Engineer: The target is sulfurtransferase TusA from Pseudomonadota: MSTTTPGDGADFWDAGGMGCGELILKLRKHLKRMPGQVMRVVAHDAGAIHDIPAFCRMTRNELERYEPETHTFWIRSRLDW

The starting antibody Fv, numbered sequentially along each chain, is: VH: QVQLQESGPGLVAPSQSLSITCTVSGFSLSSAIINWVRQPPGKGLEWLGMIFFDDETYYNSALKSRLSISKDNSKSQVFLKMNSLHTDDTARYYCARDLFFRFSYWGQGTTLTVSS VL: DIVLTQSPASLSASVGETVTITCRASGNIYRDLAWYQQKQGKSPQLLVYYASSLVDGVPSRFSGSGSGTQYSLKINSLQPDDFGSYYCQHNYRGTVTFGGGTKLEIK

Modelled complex:
């Protein structure tokens, strides 16, 4: 069983240095379980700053906030999964 | 080695249905996105649709009523079905692995000719 | 829906020249743009993603640029191996779109 970071609740996920393919796969799985809610994601992979916003645009999820200093993204899950 | 290979019937009469299979190796379909693209002779690339690792599908809106994409993860196969074929459907059909906004690996394609 | 307009539709150039191919989007595509090369009789090959990121193994004489609605692929010091067709591509809201293509012929 994976254990992750402080503040690890249903709406928080620390992806660490997870690479872009696995990151996007797991991000989609998480968001699908929380329609309409906001997930806070920490992602340190260098590609995440491109891939997470692009994922949101492609999949109709909303990137509400990005905080570069903490590598943190706030993503509102779409309602119509 | 990531590899995709398309196979299909080659020649089909108008009004019939088509099924093309994309067989993959070197990766799992349960963690991949697969796109279908066709190219009529001498013309450009036309996207047909895609299937996500969780089976959600998206289709070219102009062709949606005639298309169905499905897969079998255990067989490492993705299927493209197209109904009500026209001669305009004559093309080379490709499957491609999508590494998120980048079709990094393509099959060699299979030619479909629709002729009476 | 977003429309991608490539120009020119075709061009001829000599070995050693520099050429630029453009792709214009009908709305902002946020650099979600890829470039593909297709040599005659072959499958397309990815050259550039996210407007300017060069795929490993692609010669550095290829470069992509642009933002907003205007994007370009530049080929410096054109080589015989560079002839073929070039396509831009983007994704938006579950729809993939290709440009109409640019055929590059070497004189």
């Amino acid at each position: 069983m994976s254990t992750t970071t402080p503040g690890d609740g249903a709406d928080f996920w620390d992806a660490g240095g997870m690479g872009c393919g696995e990151l996007i796969l797991k991000l989609r799985k998480h968001l699908k379980r929380m329609p309409g809610q906001v997930m806070r994601v920490v992602a340190h992979d260098a590609g995440a700053i491109h891939d997470i916003p692009a994922f949101c645009r492609m999949t109709r999820n909303e990137l509400e906030r990005y905080e570069p200093e903490t590598h943190t993204f706030w993503i509102r899950s779409r309602l119509d999964w | 080695q990531v590899q995709l290979q398309e196979s299909g019937p080659g020649l089909v009469a108008p009004s019939q249905s088509l099924s093309i299979t994309c067989t993959v190796s070197g990766f799992s379909l349960s963690s991949a996105i697969i796109n279908w693209v066709r190219q009529p002779p001498g013309k450009g690339l036309e996207w047909l649709g895609m299937i996500f690792f969780d089976d959600e599908t998206y289709y070219n809106s102009a062709l949606k009523s005639r298309l169905s994409i499905s897969k079998d993860n255990s067989k490492s196969q993705v299927f493209l079905k197209m109904n009500s074929l026209h001669t305009d459907d004559t093309a080379r059909y490709y499957c491609a692995r999508d590494l998120f906004f980048r079709f990094s690996y393509w099959g060699q394609g299979t030619t479909l000719t629709v002729s009476s | 829906d977003i429309v991608l307009t490539q120009s020119p539709a075709s061009l001829s150039a000599s070995v050693g020249e520099t050429v630029t191919i453009t792709c214009r989007a009908s709305g902002n595509i946020y650099r979600d743009l890829a470039w593909y090369q297709q040599k005659q009789g072959k499958s397309p090959q990815l050259l550039v993603y996210y407007a300017s990121s060069l795929v490993d193994g692609v010669p550095s004489r290829f470069s992509g640029s642009g933002s907003g609605t205007q994007y370009s692929l530049k080929i410096n010091s054109l080589q015989p191996d560079d002839f073929g067709s070039y396509y831009c591509q983007h994704n938006y809201r579950g729809t993939v779109t290709f440009g109409g293509g640019t055929k590059l012929e070497i004189k």

Analyst: All structures and binding effects here are computed predictions, not laboratory measurements.

Engineer: The first round is heavy-chain Phe52Arg/Phe53Trp/Tyr58Phe. Phe52 rests against target Arg28, Met58 and Thr59, Phe53 against Leu25 and Arg28, and Tyr58 grazes Arg28 and Arg78. What happens?

Analyst: The modelled interface deteriorates sharply, leaving no reliable pose. An arginine facing target Arg28 may be repelled, though the three replacements cannot be separated.

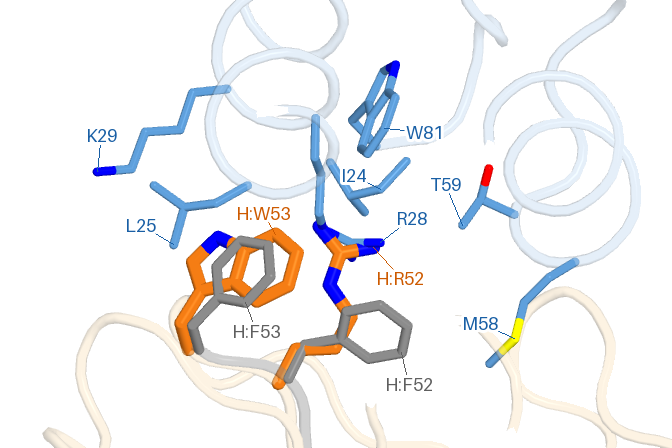
Heavy-chain Phe53Trp/Phe52Arg overlaid on the baseline pose near target Leu25, Arg28 and Met58, with old side chains gray, new ones orange and target residues blue. In every panel, a dashed line is a polar contact in that particular model; the description keeps to bonds found in a majority of the models.

Engineer: Next comes heavy-chain Phe53Leu/Asp54Asn with light-chain Tyr30Lys/Gly94Tyr. Beside Phe53, Asp54 forms salt bridges with target Arg28 and Lys32. Tyr30 lies against target Arg57, and Gly94 hydrogen-bonds to Met58, backbone to backbone.

Analyst: Predicted affinity is far lower, and the placement becomes uncertain. Removing an acid and adding a lysine plausibly both suit this basic surface poorly.

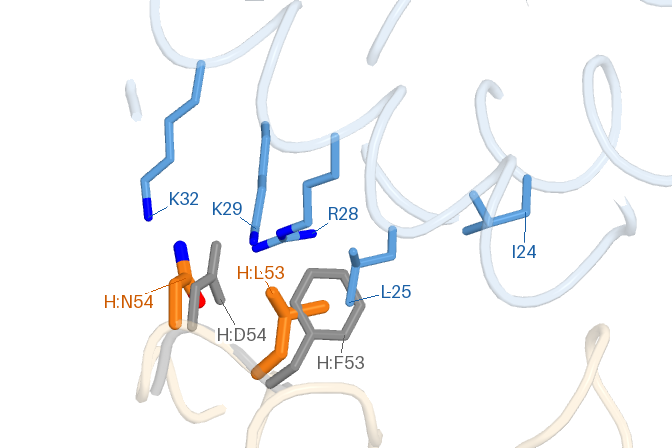
Heavy-chain Phe53Leu/Asp54Asn overlaid on the baseline pose near target Leu25, Arg28 and Lys32.

Engineer: What about heavy-chain Tyr58Glu with light-chain Tyr30Ser/Asn91Asp? Asn91 touches target Met58, while the tyrosines meet the target's arginines.

Analyst: This is predicted to impair binding severely. Losing two aromatic rings could matter, but without a dependable pose the cause stays open.

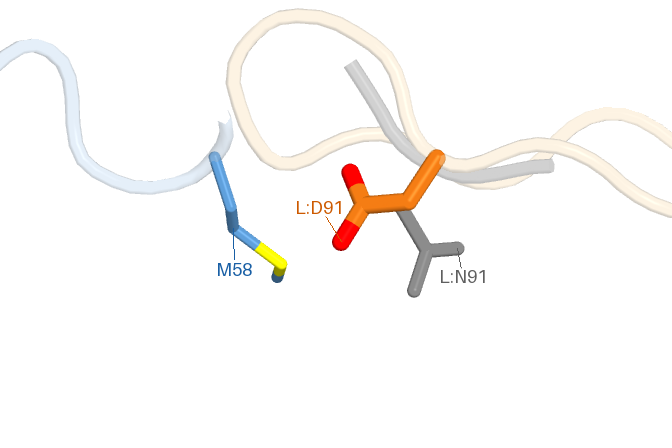
Light-chain Asn91Asp overlaid on the baseline pose beside target Met58.

Engineer: Take heavy-chain Glu56Tyr with light-chain Tyr30Gln. Glu56 pairs with target Arg28 and Arg78, and Tyr30 covers Arg57.

Analyst: The modelled interaction gets much weaker, with no settled arrangement. Tyrosine cannot supply the glutamate's charge, and glutamine offers target Arg57 no ring, so either may contribute.

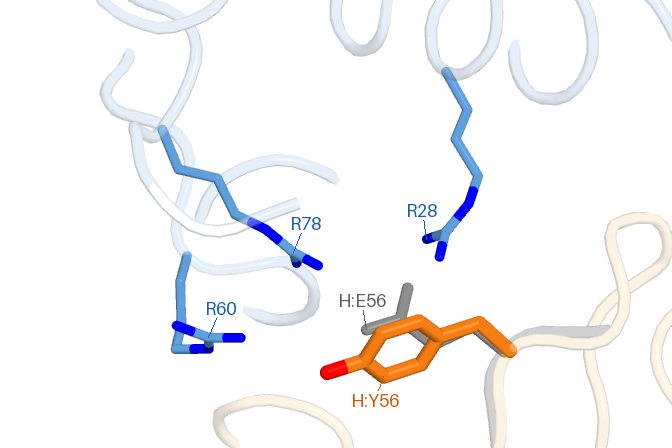
Heavy-chain Glu56Tyr overlaid on the baseline pose near target Arg28, Arg60 and Arg78.

Engineer: And heavy-chain Glu56Asp with light-chain Tyr30Gly, at those same arginine contacts?

Analyst: Predicted affinity is lower. Asp56 keeps both salt bridges, but Gly30 makes no lasting contact, and heavy-chain Phe100 takes over from Phe101 against target Met58. Uncovering target Arg57 seems the likelier cost.

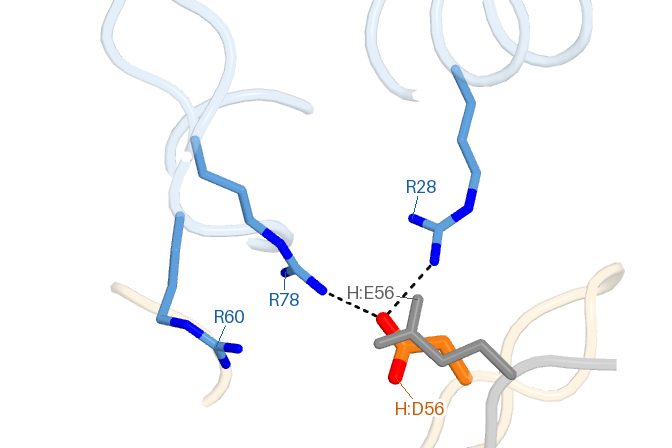
Heavy-chain Glu56Asp near target Arg28, Arg60 and Arg78.

Engineer: Now heavy-chain Asp54Tyr with light-chain Tyr92Phe/Gly94Ala. Asp54 pairs with target Arg28 and Lys32, Tyr92 brushes Arg57, and Gly94 bonds to the Met58 backbone.

Analyst: The modelled interface deteriorates greatly, and no clear pose emerges. Tyrosine cannot form those salt bridges, and even a methyl group might disturb the glycine's close backbone approach.

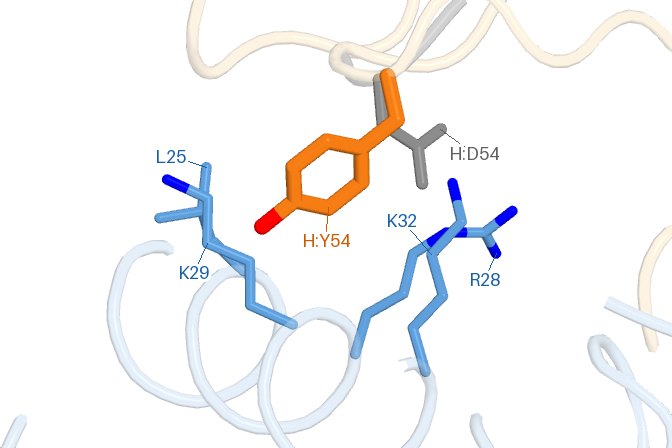
Heavy-chain Asp54Tyr overlaid on the baseline pose near target Arg28, Lys29 and Lys32.

Engineer: How does heavy-chain Phe53Ile/Phe101Tyr with light-chain Tyr92Gly fare? Phe53 contacts target Leu25 and Arg28, Phe101 contacts Ala54 and Met58, and Tyr92 skims Arg57.

Analyst: Binding is predicted to suffer badly, with the docking unresolved. Branched isoleucine may fit poorly where a flat ring lay, or the new hydroxyl may be unwelcome on a nonpolar patch.

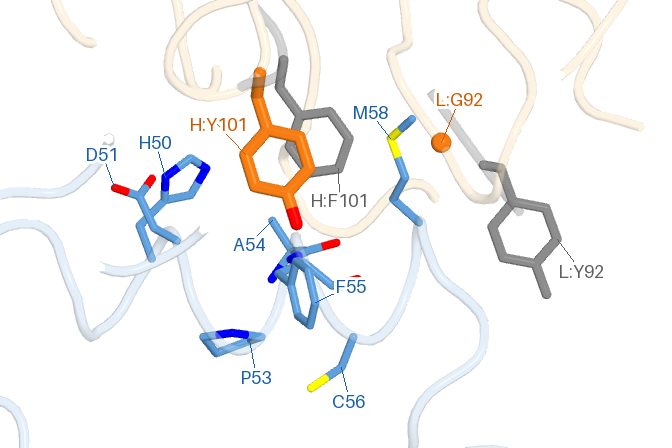
Heavy-chain Phe101Tyr and light-chain Tyr92Gly overlaid on the baseline pose near target Ala54, Phe55 and Met58.

Engineer: Consider heavy-chain Tyr58Lys/Phe101Met with light-chain Gly94Ile. Tyr58 borders target Arg28 and Arg78, while Phe101 and Gly94 both meet target Met58.

Analyst: The modelled interaction gets far weaker and has no trustworthy geometry. Lysine near two arginines, or bulk at the backbone contact, could be responsible.

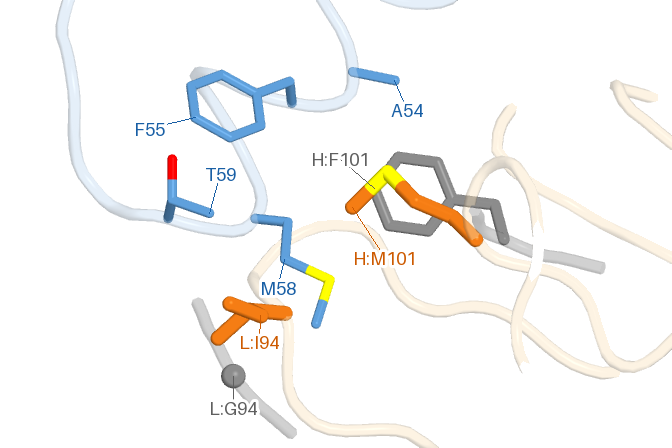
Heavy-chain Phe101Met and light-chain Gly94Ile overlaid on the baseline pose near target Ala54, Met58 and Thr59.

Engineer: Then heavy-chain Phe101Trp with light-chain Tyr92Gly, changing the ring on target Ala54 and Met58 and the one brushing Arg57?

Analyst: The pair is predicted to impair binding. Trp101 additionally reaches target Phe55, and light-chain Tyr50 hydrogen-bonds to target His50. However, heavy-chain Phe52 loses target Met58 and light-chain Arg93 stops packing against target Arg60, suggesting that the neighbours are displaced.

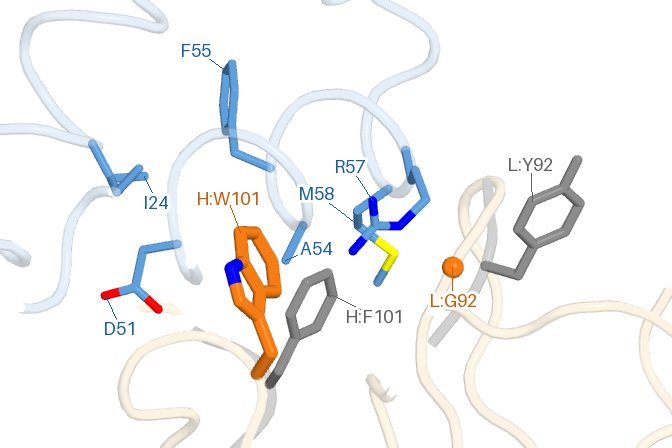
Heavy-chain Phe101Trp and light-chain Tyr92Gly near target Ala54, Phe55, Arg57 and Met58.

Engineer: What of heavy-chain Asp98Asn/Phe101Leu? Asp98 has no stable target contact, and Phe101 sits on target Ala54 and Met58.

Analyst: Predicted affinity is essentially unchanged, so the starting design remains the baseline. Leu101 touches only target Ala54, and Asn98 stays clear. An aromatic ring appears dispensable at heavy-chain 101.

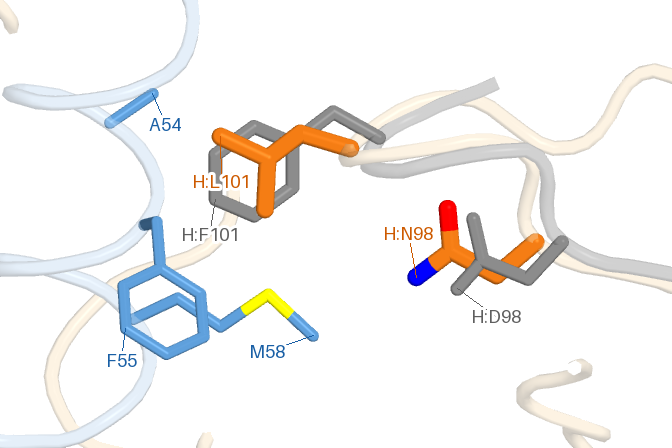
Heavy-chain Phe101Leu/Asp98Asn near target Ala54, Phe55 and Met58.

Engineer: Heavy-chain Phe52Ser/Phe101Leu follows. Phe52 spans target Arg28, Met58 and Thr59, and Phe101 shares the Met58 contact.

Analyst: The modelled interface deteriorates drastically, without a credible pose. Since Leu101 is tolerated in the previous round, suspicion falls on serine, which is too small to cover that surface.

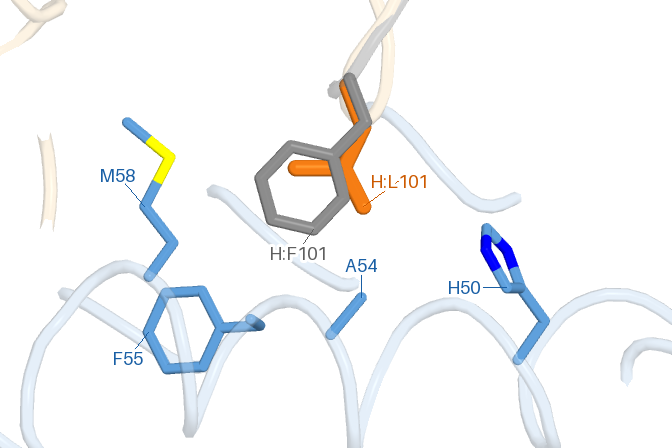
Heavy-chain Phe101Leu overlaid on the baseline pose near target Ala54, Phe55 and Met58.

Engineer: And heavy-chain Tyr58Gln with light-chain Tyr30Asn? The former tyrosine grazes target Arg28 and Arg78, and the latter lies on Arg57.

Analyst: Predicted affinity is much lower, and the binder finds no definite position. Amides may be poor substitutes for broad rings beside arginines.

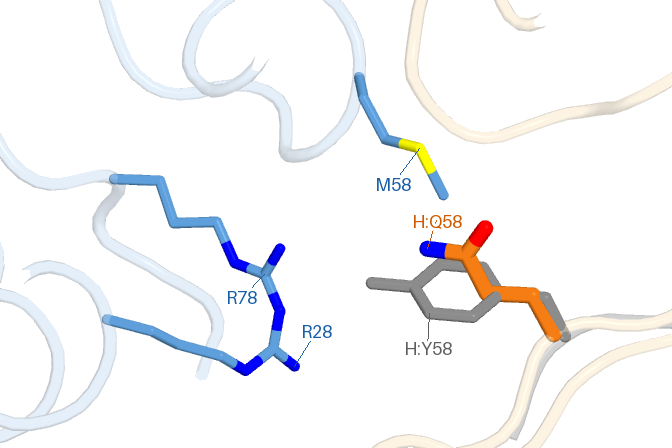
Heavy-chain Tyr58Gln overlaid on the baseline pose near target Arg28, Met58 and Arg78.

Engineer: Next is heavy-chain Phe53Lys/Glu56Thr with light-chain Asp32Pro/Gly94Glu. Phe53 covers target Leu25 and Arg28, Glu56 pairs with Arg28 and Arg78, Asp32 pairs with Arg57, and Gly94 bonds to Met58.

Analyst: These are predicted to impair binding heavily, leaving the pose undetermined. Two salt-bridging acids disappear and a lysine arrives near target Arg28, so charge mismatch is a reasonable guess.

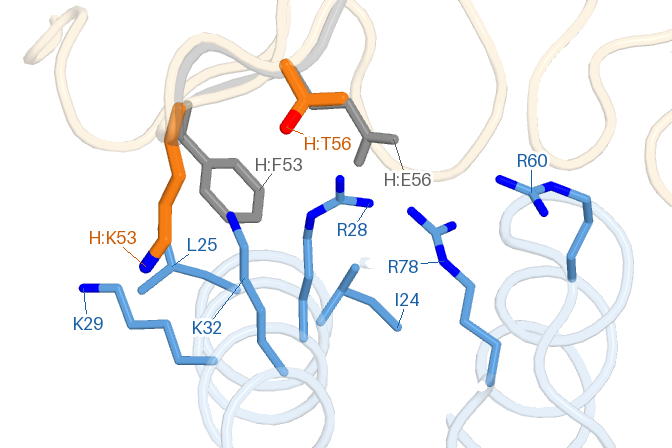
Heavy-chain Phe53Lys/Glu56Thr overlaid on the baseline pose near target Leu25, Arg28 and Arg78.

Engineer: What about heavy-chain Tyr58Trp/Phe101Leu? Tyr58 only just reaches target Arg28 and Arg78, while Phe101 contacts Ala54 and Met58.

Analyst: The modelled interface improves, and this becomes the baseline. Trp58 lies against target Arg60, and heavy-chain Leu101 and Phe100 both touch target Met58. Light-chain Arg93 gains a backbone hydrogen bond to target Arg60, although heavy-chain Arg102 loses its salt bridge with target Asp51. Leu101 looks neutral alongside Asn98, so the broader tryptophan ring probably helps.

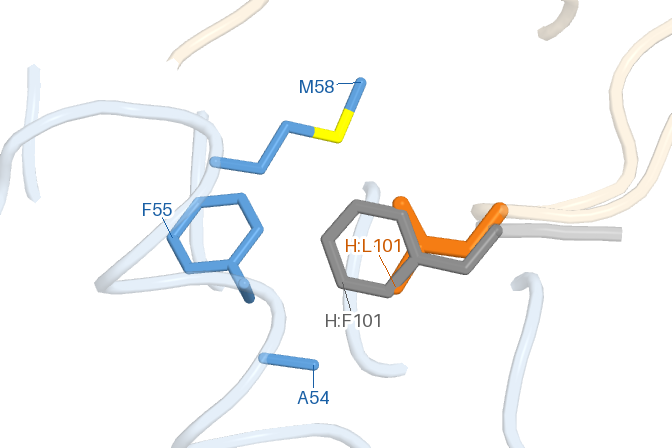
Heavy-chain Phe101Leu near target Ala54, Phe55 and Met58.

Engineer: On that baseline comes heavy-chain Glu56Asp/Phe100Arg/Phe103Ile. Glu56 pairs with target Arg28 and Arg78, Phe100 contacts Ile24, Asp51, Ala54, Phe55 and Met58, and Phe103 has no steady partner.

Analyst: Predicted affinity is higher, and all three carry forward. Arg100 touches target Cys20 and forms a salt bridge with Asp51, as heavy-chain Arg102 does again. Heavy-chain Leu101 gains target Ala54 and Phe55, Asp56 retains only Arg28, and Ile103 stays clear. Heavy-chain Phe52 and Trp58 lose target Met58 and Arg60, respectively. Matching the charge of target Asp51 may outweigh these losses, though no replacement is isolated.

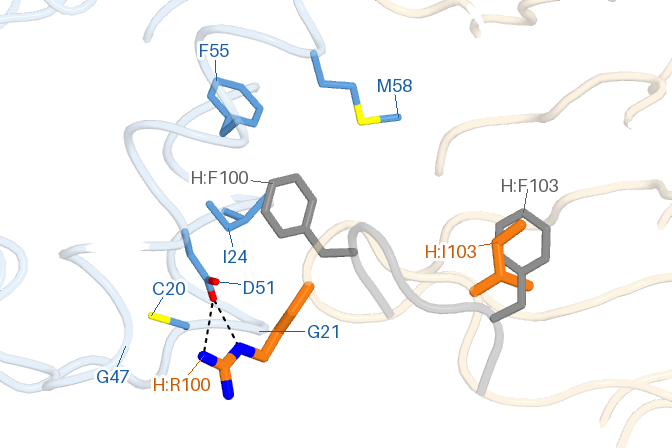
Heavy-chain Phe100Arg/Phe103Ile near target Cys20, Ile24, Asp51 and Phe55.

Engineer: Now heavy-chain Met50Leu/Asp98Asn with light-chain Val55Ala/Asn91Asp. Met50 and Asn91 touch target Met58, while the other two make no regular contact.

Analyst: The modelled interaction gets stronger, making this the baseline. Asp91 still touches target Met58, and the other three have no stable contacts. Heavy-chain Leu101 trades target Met58 for Asp51. These contacts do not explain the gain.

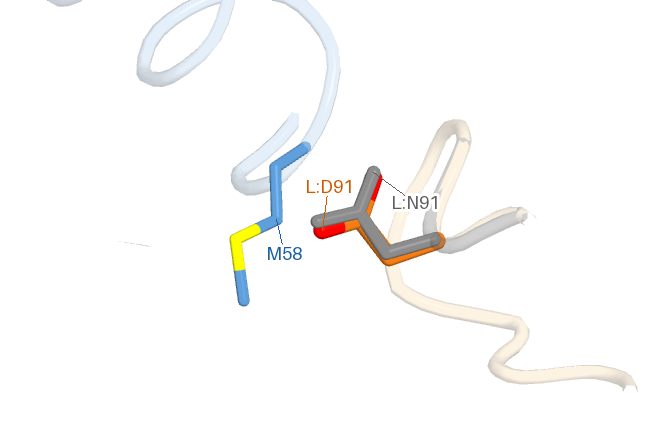
Light-chain Asn91Asp beside target Met58.

Engineer: How about heavy-chain Trp58Phe/Ser104Ala? Trp58 now rests on target Met58 and Thr59, and Ser104 has no steady contact.

Analyst: Predicted affinity is far lower. Phe58 contacts target Arg60 instead, heavy-chain Phe52 picks up target Met58 and Thr59, and Ala104 stays clear. Light-chain Tyr50 loses target Ala54 and a hydrogen bond to Asp51, while light-chain Asp91 loses target Met58. The smaller ring may let the binder shift, loosening the light chain's hold.

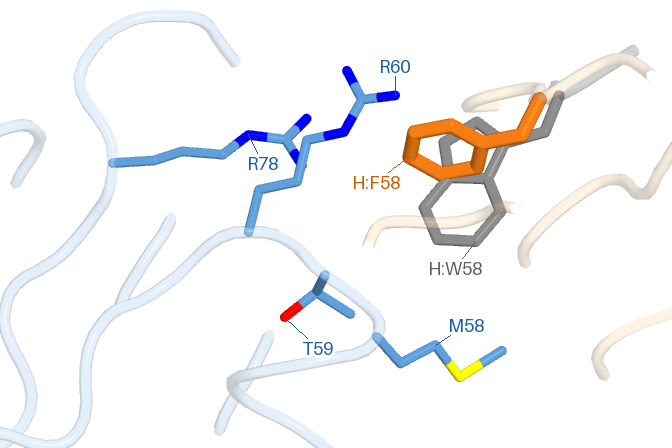
Heavy-chain Trp58Phe near target Met58, Thr59 and Arg60.

Engineer: And heavy-chain Phe52Leu with light-chain Asp91Met? Phe52 lies against target Arg28, and Asp91 against Met58.

Analyst: The modelled interface deteriorates substantially. Leu52 hardly reaches target Arg28, and light-chain Tyr50 loses target Ala54, although Met91 keeps target Met58 and heavy-chain Leu101 regains it. Arginine's flat end probably prefers an aromatic partner, but removing the acid could also matter.

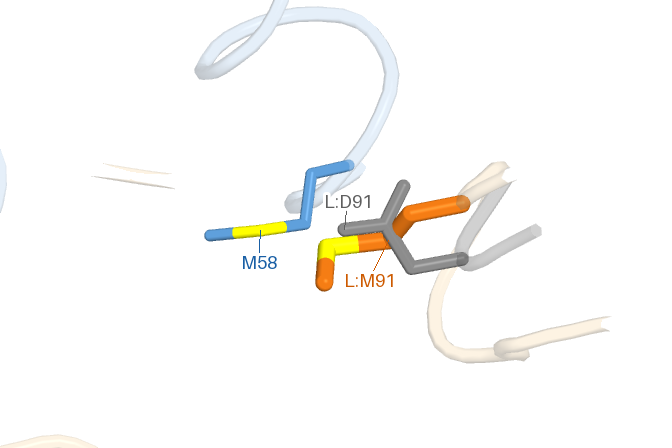
Light-chain Asp91Met beside target Met58.

Engineer: Which design is best overall?

Analyst: The baseline carrying heavy-chain Met50Leu/Glu56Asp/Tyr58Trp/Asp98Asn/Phe100Arg/Phe101Leu/Phe103Ile and light-chain Val55Ala/Asn91Asp. Its interface is confidently modelled, and its predicted affinity is far higher than at the start.

Its sequence is: VH: QVQLQESGPGLVAPSQSLSITCTVSGFSLSSAIINWVRQPPGKGLEWLGLIFFDDDTWYNSALKSRLSISKDNSKSQVFLKMNSLHTDDTARYYCARNLRLRISYWGQGTTLTVSS VL: DIVLTQSPASLSASVGETVTITCRASGNIYRDLAWYQQKQGKSPQLLVYYASSLADGVPSRFSGSGSGTQYSLKINSLQPDDFGSYYCQHDYRGTVTFGGGTKLEIK

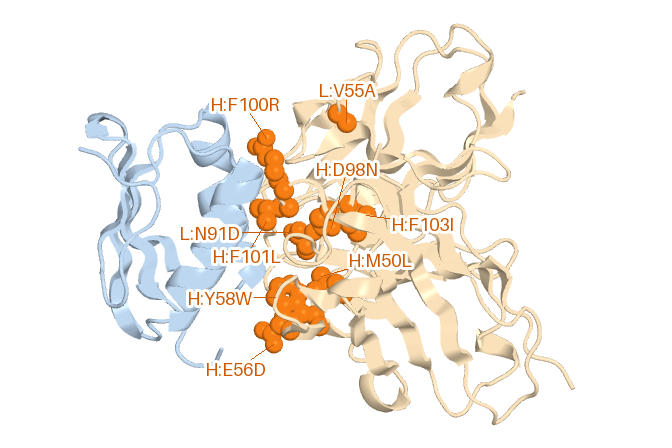
The final complex, with the target pale blue, the binder pale orange and side chains differing from the start as orange spheres.

Engineer: What does this target want from a binder?

Analyst: The predictions favor matching charges along its helices, with rings alongside. Around target Arg28, that means phenylalanines at heavy-chain 52 and 53 and acids at 54 and 56, with Asp54 also reaching target Lys32. Target Asp51 takes arginines at heavy-chain 100 and 102, plus a hydrogen bond from light-chain Tyr50. Target Arg57 takes light-chain Asp32, Tyr30 and Tyr92.

For packing, they favor tryptophan at heavy-chain 58 against target Met58 and Thr59, and leucine suffices at heavy-chain 101 against target Ala54 and Phe55. Light-chain Arg93 and Gly94 supply backbone hydrogen bonds to target Arg57, Met58 and Arg60.

They disfavor removing the salt-bridging acids, adding positive charge near target Arg28, shrinking the rings at heavy-chain 52, 53 and 58 or light-chain 30, and enlarging light-chain Gly94. Every round combines replacements, so each individual preference remains an inference.